# A helical minibinder against an archaeal 4VR domain protein

A tryptophan marks one end of the binding site on the target, a 4-vinyl reductase (4VR) domain-containing protein from a Candidatus Bathyarchaeota archaeon. A 76-residue minibinder meets this largely helical surface with three helices of its own. All structures and changes in binding described here are predicted by computation, and none is measured.

Target sequence: MEKHAPISLNWLVKEWDKISESVYKTFGSGSAFILRCVGIGVGKGYAEVIKSYGLTFQESLQLLREYFVKRSLGKLKFSEIRMDNASGKIIIQETSLQNSHSRYILYGVIVGFLEEIAKKKIYVREIKNEFPTLMEAEFRLMEGEI

Starting binder: SNKDDEERIEEILSKTTFRVMMALLNGEFDEDDDDIFSDEDKEAIKKFFGLDDEEAEDFEKDFKHILLVLYDLFMR

Modelled complex:
């Protein structure tokens, strides 16, 4: 009853991985969706912060890569990039996060950032999960603008 | 459709997250403010997740606290 308070207070004040674990315990299979949605909003926030820098698409990707390293989220790499439709492969290596559910927020951050920079909806599909060492996903432009 | 409902909830949650992140960066977010969702958005969340009124209020509280932690981790 006030019984929601222990979960809310503890995990919201604490570490990243505890947030992901608490969301999973509360919502089960729905947690990936919630974590991704939150990530999308954060990623769009960062894109908004750097928007005035006047960066090219490639420079924006480099800045996002540096952002991940600075926060110990992992070595972010983009490969097989197709500039004409904003598609490619996302690779995250050696994240310091310990809870594999946290990867959904990371994917959300990447998606939200890319969507804001490209002004296009982005689809992401995970193709490999070897958390925390290696994660791979593909991204591609979807029809419709944001 | 079910796809349309999911897209609506994704939009609500991601846009709210974005708005709160910007408010925190600008020093304009009041942590004691009870509401980060409009009444319409609360109802949509309630229906989508199958929550009663108390659970919906707890969801909003928990979501707000998630955003405060994520601000520290991602935006600061």
């Amino acid at each position: 009853m006030e019984k929601h308070a222990p979960i809310s207070l503890n995990w919201l004040v604490k570490e990243w991985d505890k947030i992901s674990e608490s969301v999973y315990k509360t919502f089960g299979s729905g947690s990936a969706f919630i974590l991704r949605c939150v990530g999308i909003g954060v990623g769009k926030g960062y894109a908004e912060v750097i928007k005035s820098y006047g960066l090219t698409f490639q420079e924006s990707l480099q800045l996002l890569r540096e952002y991940f390293v600075k926060r110990s989220l992992g070595k972010l790499k983009f490969s097989e990039i197709r500039m004409d439709n904003a598609s490619g492969k996302i690779i995250i290596q050696e994240t310091s996060l310990q809870n594999s559910h946290s990867r959904y927020i990371l994917y959300g951050v990447i998606v939200g950032f890319l969507e804001e920079i490209a002004k296009k909806k982005i689809y992401v599909r995970e193709i490999k999960n070897e958390f925390p060492t290696l994660m791979e996903a593909e991204f591609r432009l979807m029809e419709g603008e944001i | 459709s079910n796809k349309d409902d999911e897209e609506r909830i994704e939009e609500i949650l991601s846009k709210t997250t974005f708005r709160v992140m910007m408010a925190l960066l600008n020093g304009e977010f009041d942590e004691d403010d009870d509401d980060i969702f409009s009444d319409e958005d609360k109802e949509a969340i309630k229906k989508f997740f199958g929550l009663d009124d108390e659970e919906a209020e707890d969801f909003e509280k928990d979501f707000k606290h998630i955003l405060l932690v994520l601000y520290d981790l991602f935006m600061r």

Each trial makes one replacement in the running best, which is initially the starting binder.

## The middle of helix 1 and the C-terminus

Ser14Thr adds a methyl group to a helix 1 serine that touches target Ile40. The variant is level with the start by the score and is not kept. Threonine also reaches target Cys37, apparently to little effect.

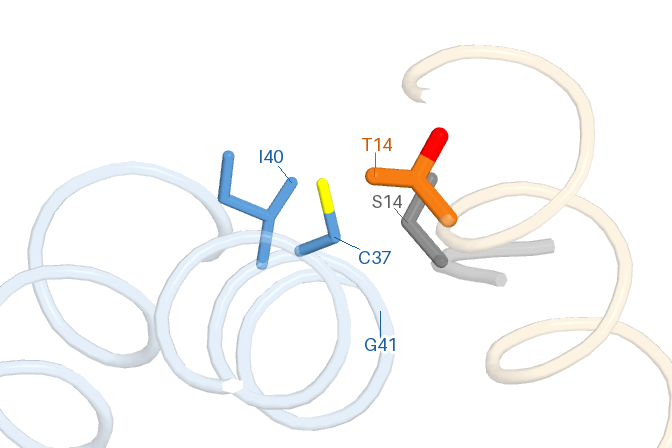
Ser14Thr is shown with the old side chain in gray, the new one in orange, and target Cys37, Ile40 and Gly41 in blue. Each close-up shows one of several predicted models, with close polar atoms joined by dashes; the text follows the consensus of the predictions, so the two can differ.

Arg76Glu reverses the charge of the binder's terminal residue, which has a backbone hydrogen bond to target Arg71. By the model, binding is about as likely as before, and arginine stays. Glutamate only grazes Arg71, so the lost bond seems dispensable.

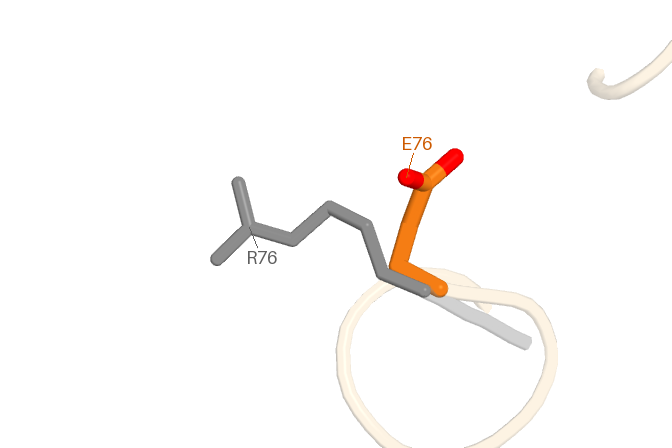
Arg76Glu is shown with no target residue near enough to draw.

Ser14Leu puts a larger hydrophobic side chain where serine meets target Ile40. This design is far less likely to bind, by the model, and is dropped. Its placement on the target is too uncertain to assign contacts. Since threonine is tolerated, the position probably has room only for small residues.

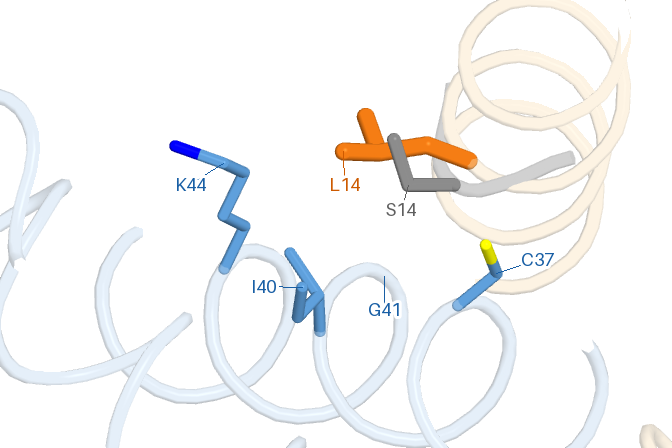
Ser14Leu is shown with target Cys37, Ile40, Gly41 and Lys44.

## Helix 3 beside the target's tryptophan

Leu73Tyr changes a binder leucine that rests against target Trp16 and makes a backbone hydrogen bond to target Arg71. The score is essentially unchanged, so leucine remains. Tyrosine keeps those interactions, spreads onto target Leu9, Leu12, Val13 and Leu73, and hydrogen bonds to the Arg71 backbone. Binder Leu70 meanwhile loses target Val38, which may offset the broader contact.

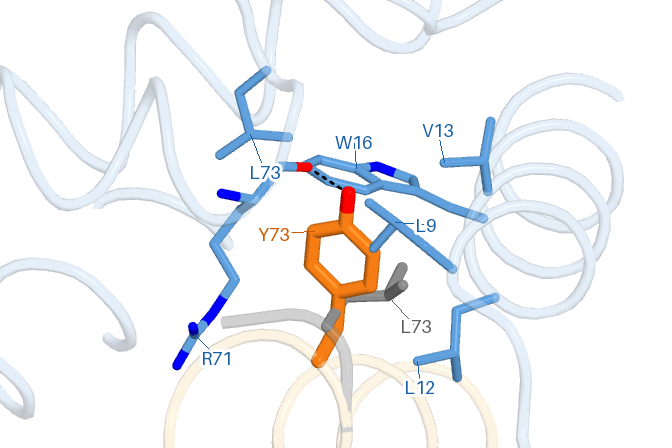
Leu73Tyr is shown with the target's Leu9, Leu12, Val13, Trp16, Arg71 and Leu73.

Leu70Met gives an unbranched side chain to a position touching target Trp16, Val38 and Val42. The result is superior by the score and becomes the running best. Methionine keeps Trp16 and trades the valines for target Ile105. Binder Ile66 and Leu67 now meet target Val38, and binder Phe18 meets target Gly41. The flexible chain may let neighboring residues settle closer to the target.

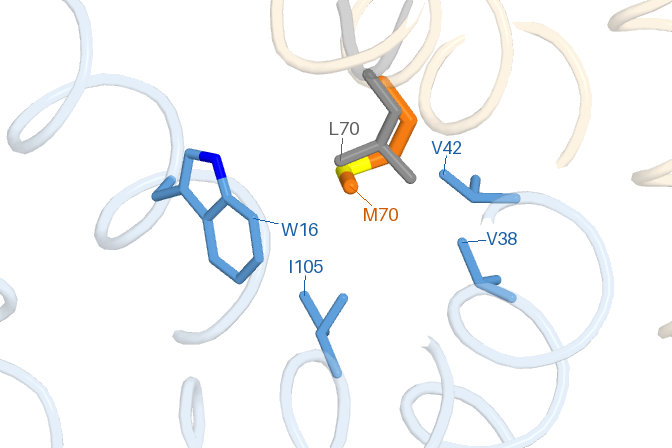
Leu70Met is shown with target Trp16, Val38, Val42 and Ile105.

## Along the target's central helix

Met22Lys, made with Met70 in place, introduces a charge where helix 1 lies against target Gly45 and Glu48. The variant is far inferior by the score and is discarded. Lysine loses Gly45 and merely brushes Glu48, forming no salt bridge. Glycine leaves a flat patch on the target helix, which a nonpolar side chain probably covers better.

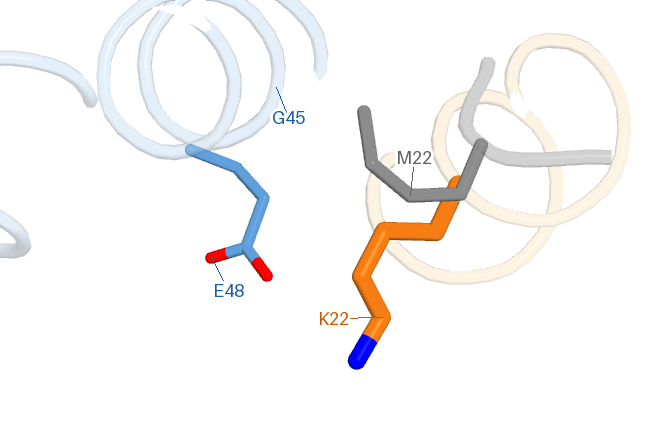
Met22Lys is shown with target Gly45 and Glu48.

Thr17Phe places an aromatic ring where threonine contacts target Val38 and Gly41. By the model, binding becomes much less likely, and threonine is retained. The ring touches target Cys37 and Val38, while both it and binder Phe18 miss Gly41, and binder Leu67 loses Val38. Extra bulk plausibly prevents the close approach that the target's glycine allows.

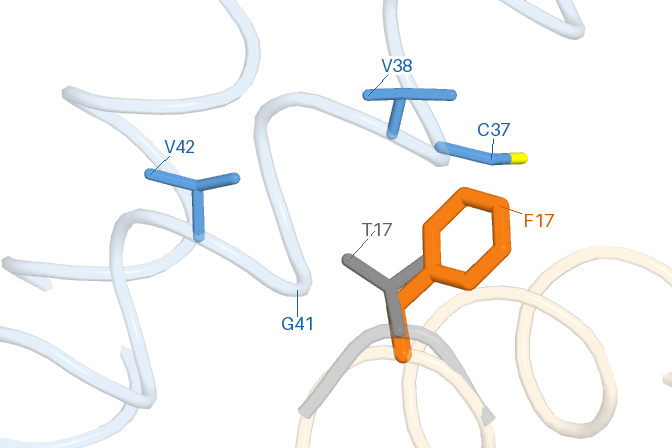
Thr17Phe is shown with target Cys37, Val38, Gly41 and Val42.

Leu67Pro alters a helix 3 leucine that touches target Val38. It proves greatly inferior by the score and is set aside. Proline makes no lasting contact with the target. Lost hydrophobic packing is a likely cause, and proline, lacking a backbone amide hydrogen, may also disturb the helix.

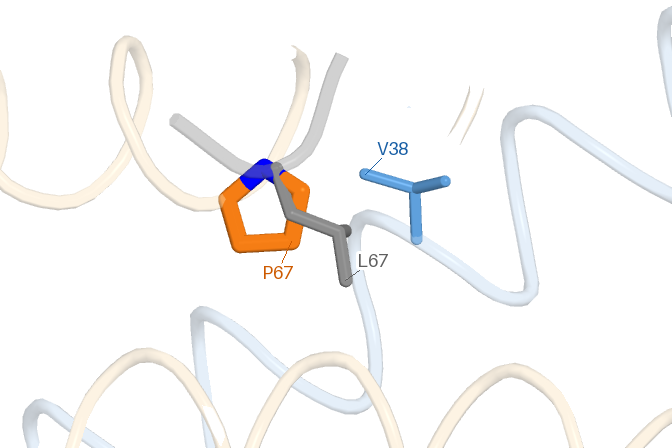
Leu67Pro is shown with target Val38.

## The two ends of the site

Phe74Leu removes a ring that contacts target Trp16, Val42, Tyr67, Leu73 and Val109, from a residue with backbone hydrogen bonds to Tyr67 and Arg71. The model finds the two designs about equally likely to bind, and phenylalanine stays. Leucine gives up target Leu73 and Val109 but keeps the rest, suggesting that a smaller hydrophobic group suffices.

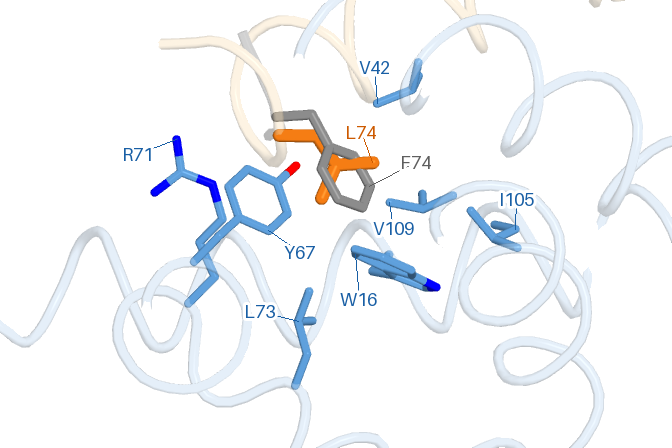
Phe74Leu is shown with target residues including Trp16, Val42, Tyr67 and Arg71.

At the opposite end, Glu10Lys replaces a glutamate that lies against target Phe33 and Cys37 and forms salt bridges with target Arg36 and Lys121. It is neither superior nor inferior by the score and is not adopted. Lysine preserves the packing but loses the bridges. Binder Glu7 now pairs with Lys121, which may compensate.

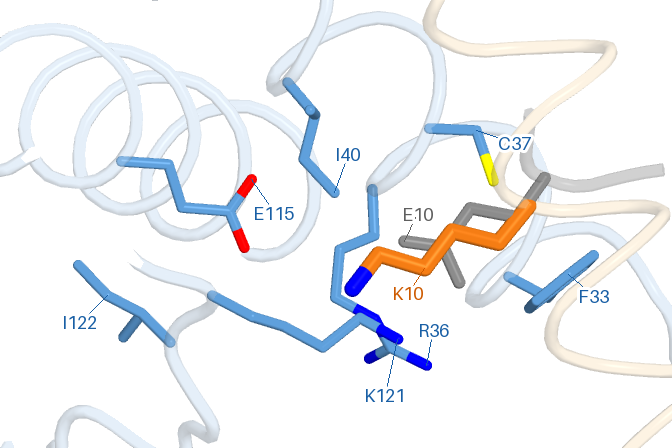
Glu10Lys is shown with target residues including Phe33, Arg36, Cys37 and Lys121.

## The hydrophobic faces of helices 1 and 3

Leu67Lys brings a charge to the leucine position beside target Val38. The design is much less likely to bind, by the model, and leucine is kept. Lysine finds no stable partner, and binder Phe74 loses target Trp16. Because lysine suits helices, its result and proline's together point to a need for nonpolar contact here.

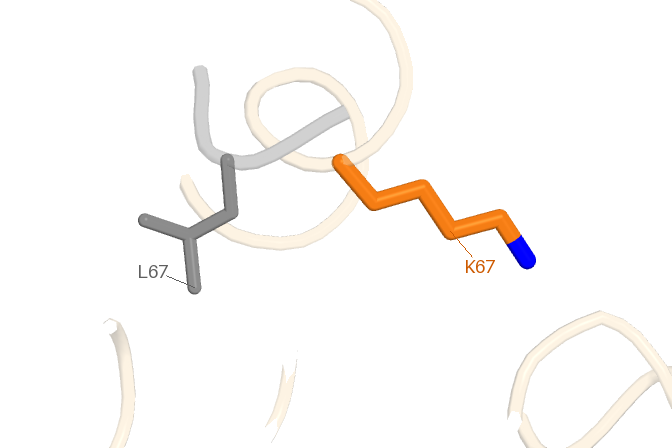
Leu67Lys is shown with the old binder overlaid on the new pose and no target residue near enough to draw.

Leu13Tyr enlarges a helix 1 residue that contacts target Cys37. By the score it is far inferior, leaving the running best unchanged. Tyrosine meets target Ile34 instead, and binder Ile66 and Leu67 both lose target Val38. The bulkier, more polar side chain may keep helix 3 from seating.

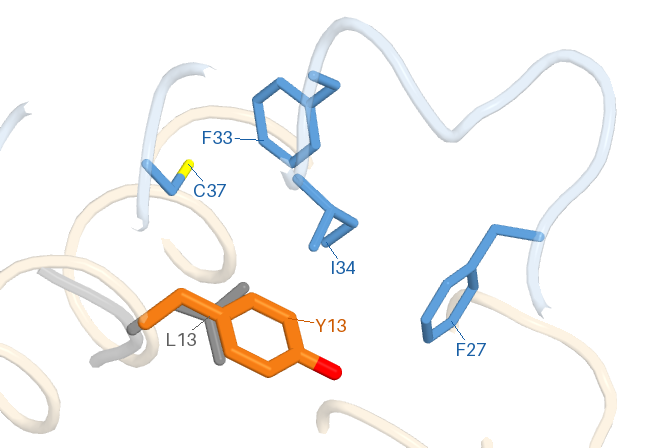
Leu13Tyr is shown with target Phe27, Phe33, Ile34 and Cys37.

Phe74His substitutes a polar ring for the one among target Trp16, Val42, Tyr67, Leu73 and Val109. The model makes binding far less likely, and the replacement is dropped. Histidine still touches Trp16, Val42 and Tyr67, and bonds to Tyr67 through its side chain in place of the backbone bond. Leucine sheds the same packing contacts without penalty, so burying polar atoms is the likelier cost.

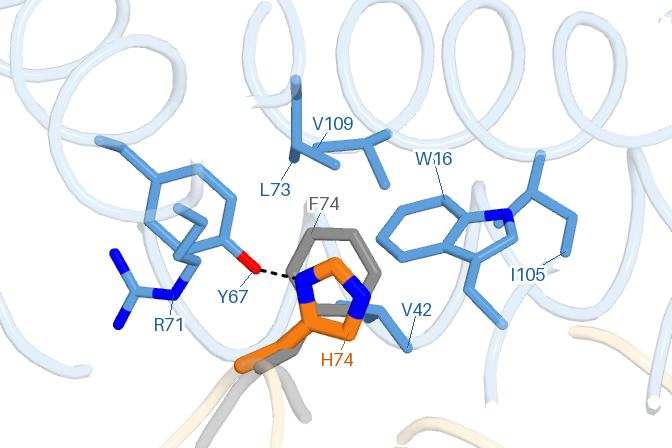
Phe74His is shown with target residues including Trp16, Val42, Tyr67 and Val109.

Met75Phe places a ring near the end of helix 3, where methionine touches target Gly45. This variant is more likely to bind, by the model, and becomes the running best, carrying Met70 with it. Phenylalanine keeps Gly45 and adds target Val42, Tyr46 and Val49. Its flat face probably fills the hollow over the glycine more completely.

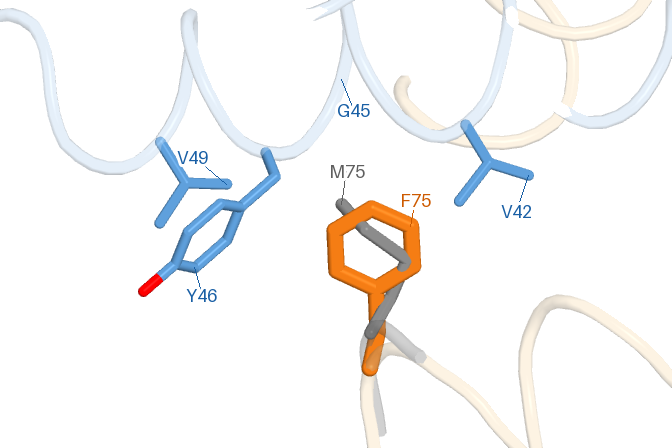
Met75Phe is shown with target Val42, Gly45, Tyr46 and Val49.

Met21Phe makes the same exchange on helix 1, at a methionine touching target Val42. The outcome is far inferior by the score, so methionine remains. The ring reaches only Val42, while binder Thr17 and Leu67 lose target Val38. Here the rigid bulk seems to disturb its neighbors without finding new surface.

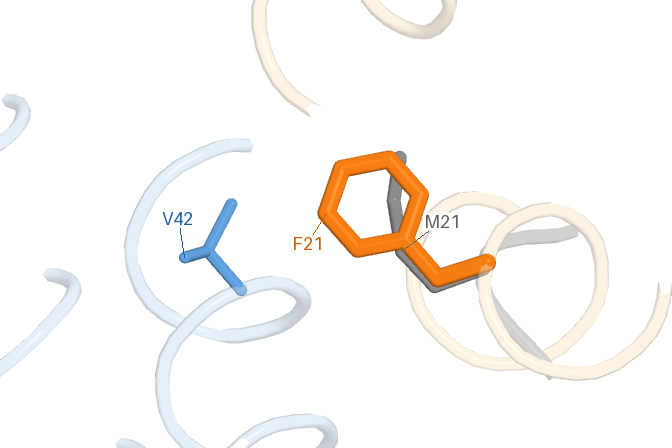
Met21Phe is shown with target Val42.

## Helix 2

Phe49Tyr adds a hydroxyl to a ring that contacts target Phe33 and Ile34. By the score it is comparable to the running best, which stands. Tyrosine touches target Phe27 instead, perhaps exchanging one patch for another of similar value.

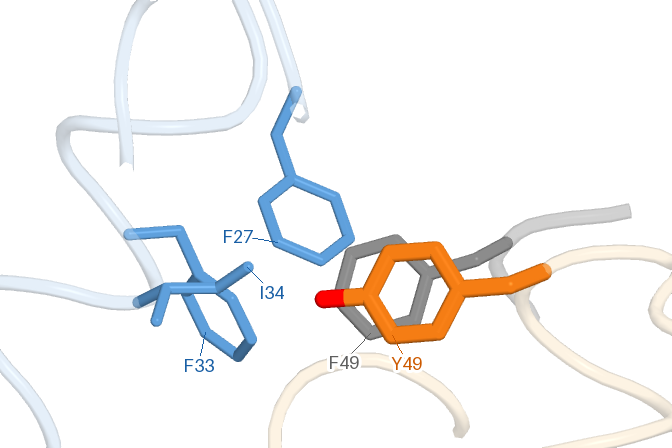
Phe49Tyr is shown with target Phe27, Phe33 and Ile34.

## The whole interface

The overall best design is Leu70Met + Met75Phe. It is superior to the start by the score, and its interface is predicted with confidence.

Final binder: SNKDDEERIEEILSKTTFRVMMALLNGEFDEDDDDIFSDEDKEAIKKFFGLDDEEAEDFEKDFKHILLVMYDLFFR

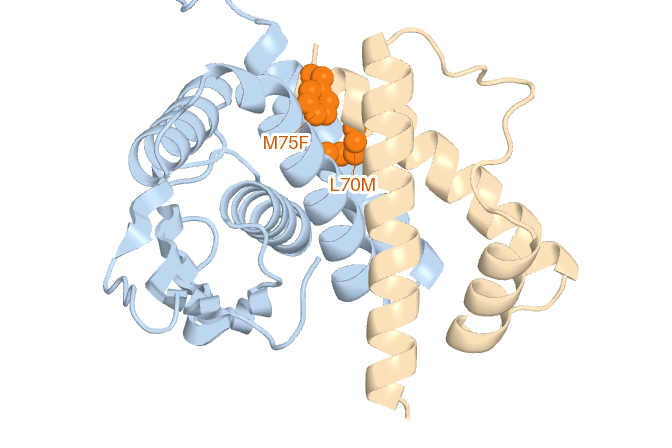
The final complex is shown with the target in pale blue, the binder in pale orange, and the Leu70Met + Met75Phe side chains as orange spheres.

The predictions favor a close, nonpolar fit along the target helix from Phe33 to Val49 and around target Trp16. On binder helix 3, they favor leucine at 67 against target Val38, flexible methionine at 70 reaching target Ile105, phenylalanine or leucine at 74, and phenylalanine at 75 over target Gly45. On helix 1, they favor small residues at 14 and 17, leucine at 13, and methionine at 21 and 22.

The predictions disfavor added bulk at binder positions 13, 14, 17 and 21, lysine at 22 or 67, proline at 67, and a polar ring at 74, although threonine fits at 14. They are indifferent to the charge reversals at 10 and 76 and to tyrosine at 49 or 73, so new contacts alone do not ensure better predicted binding.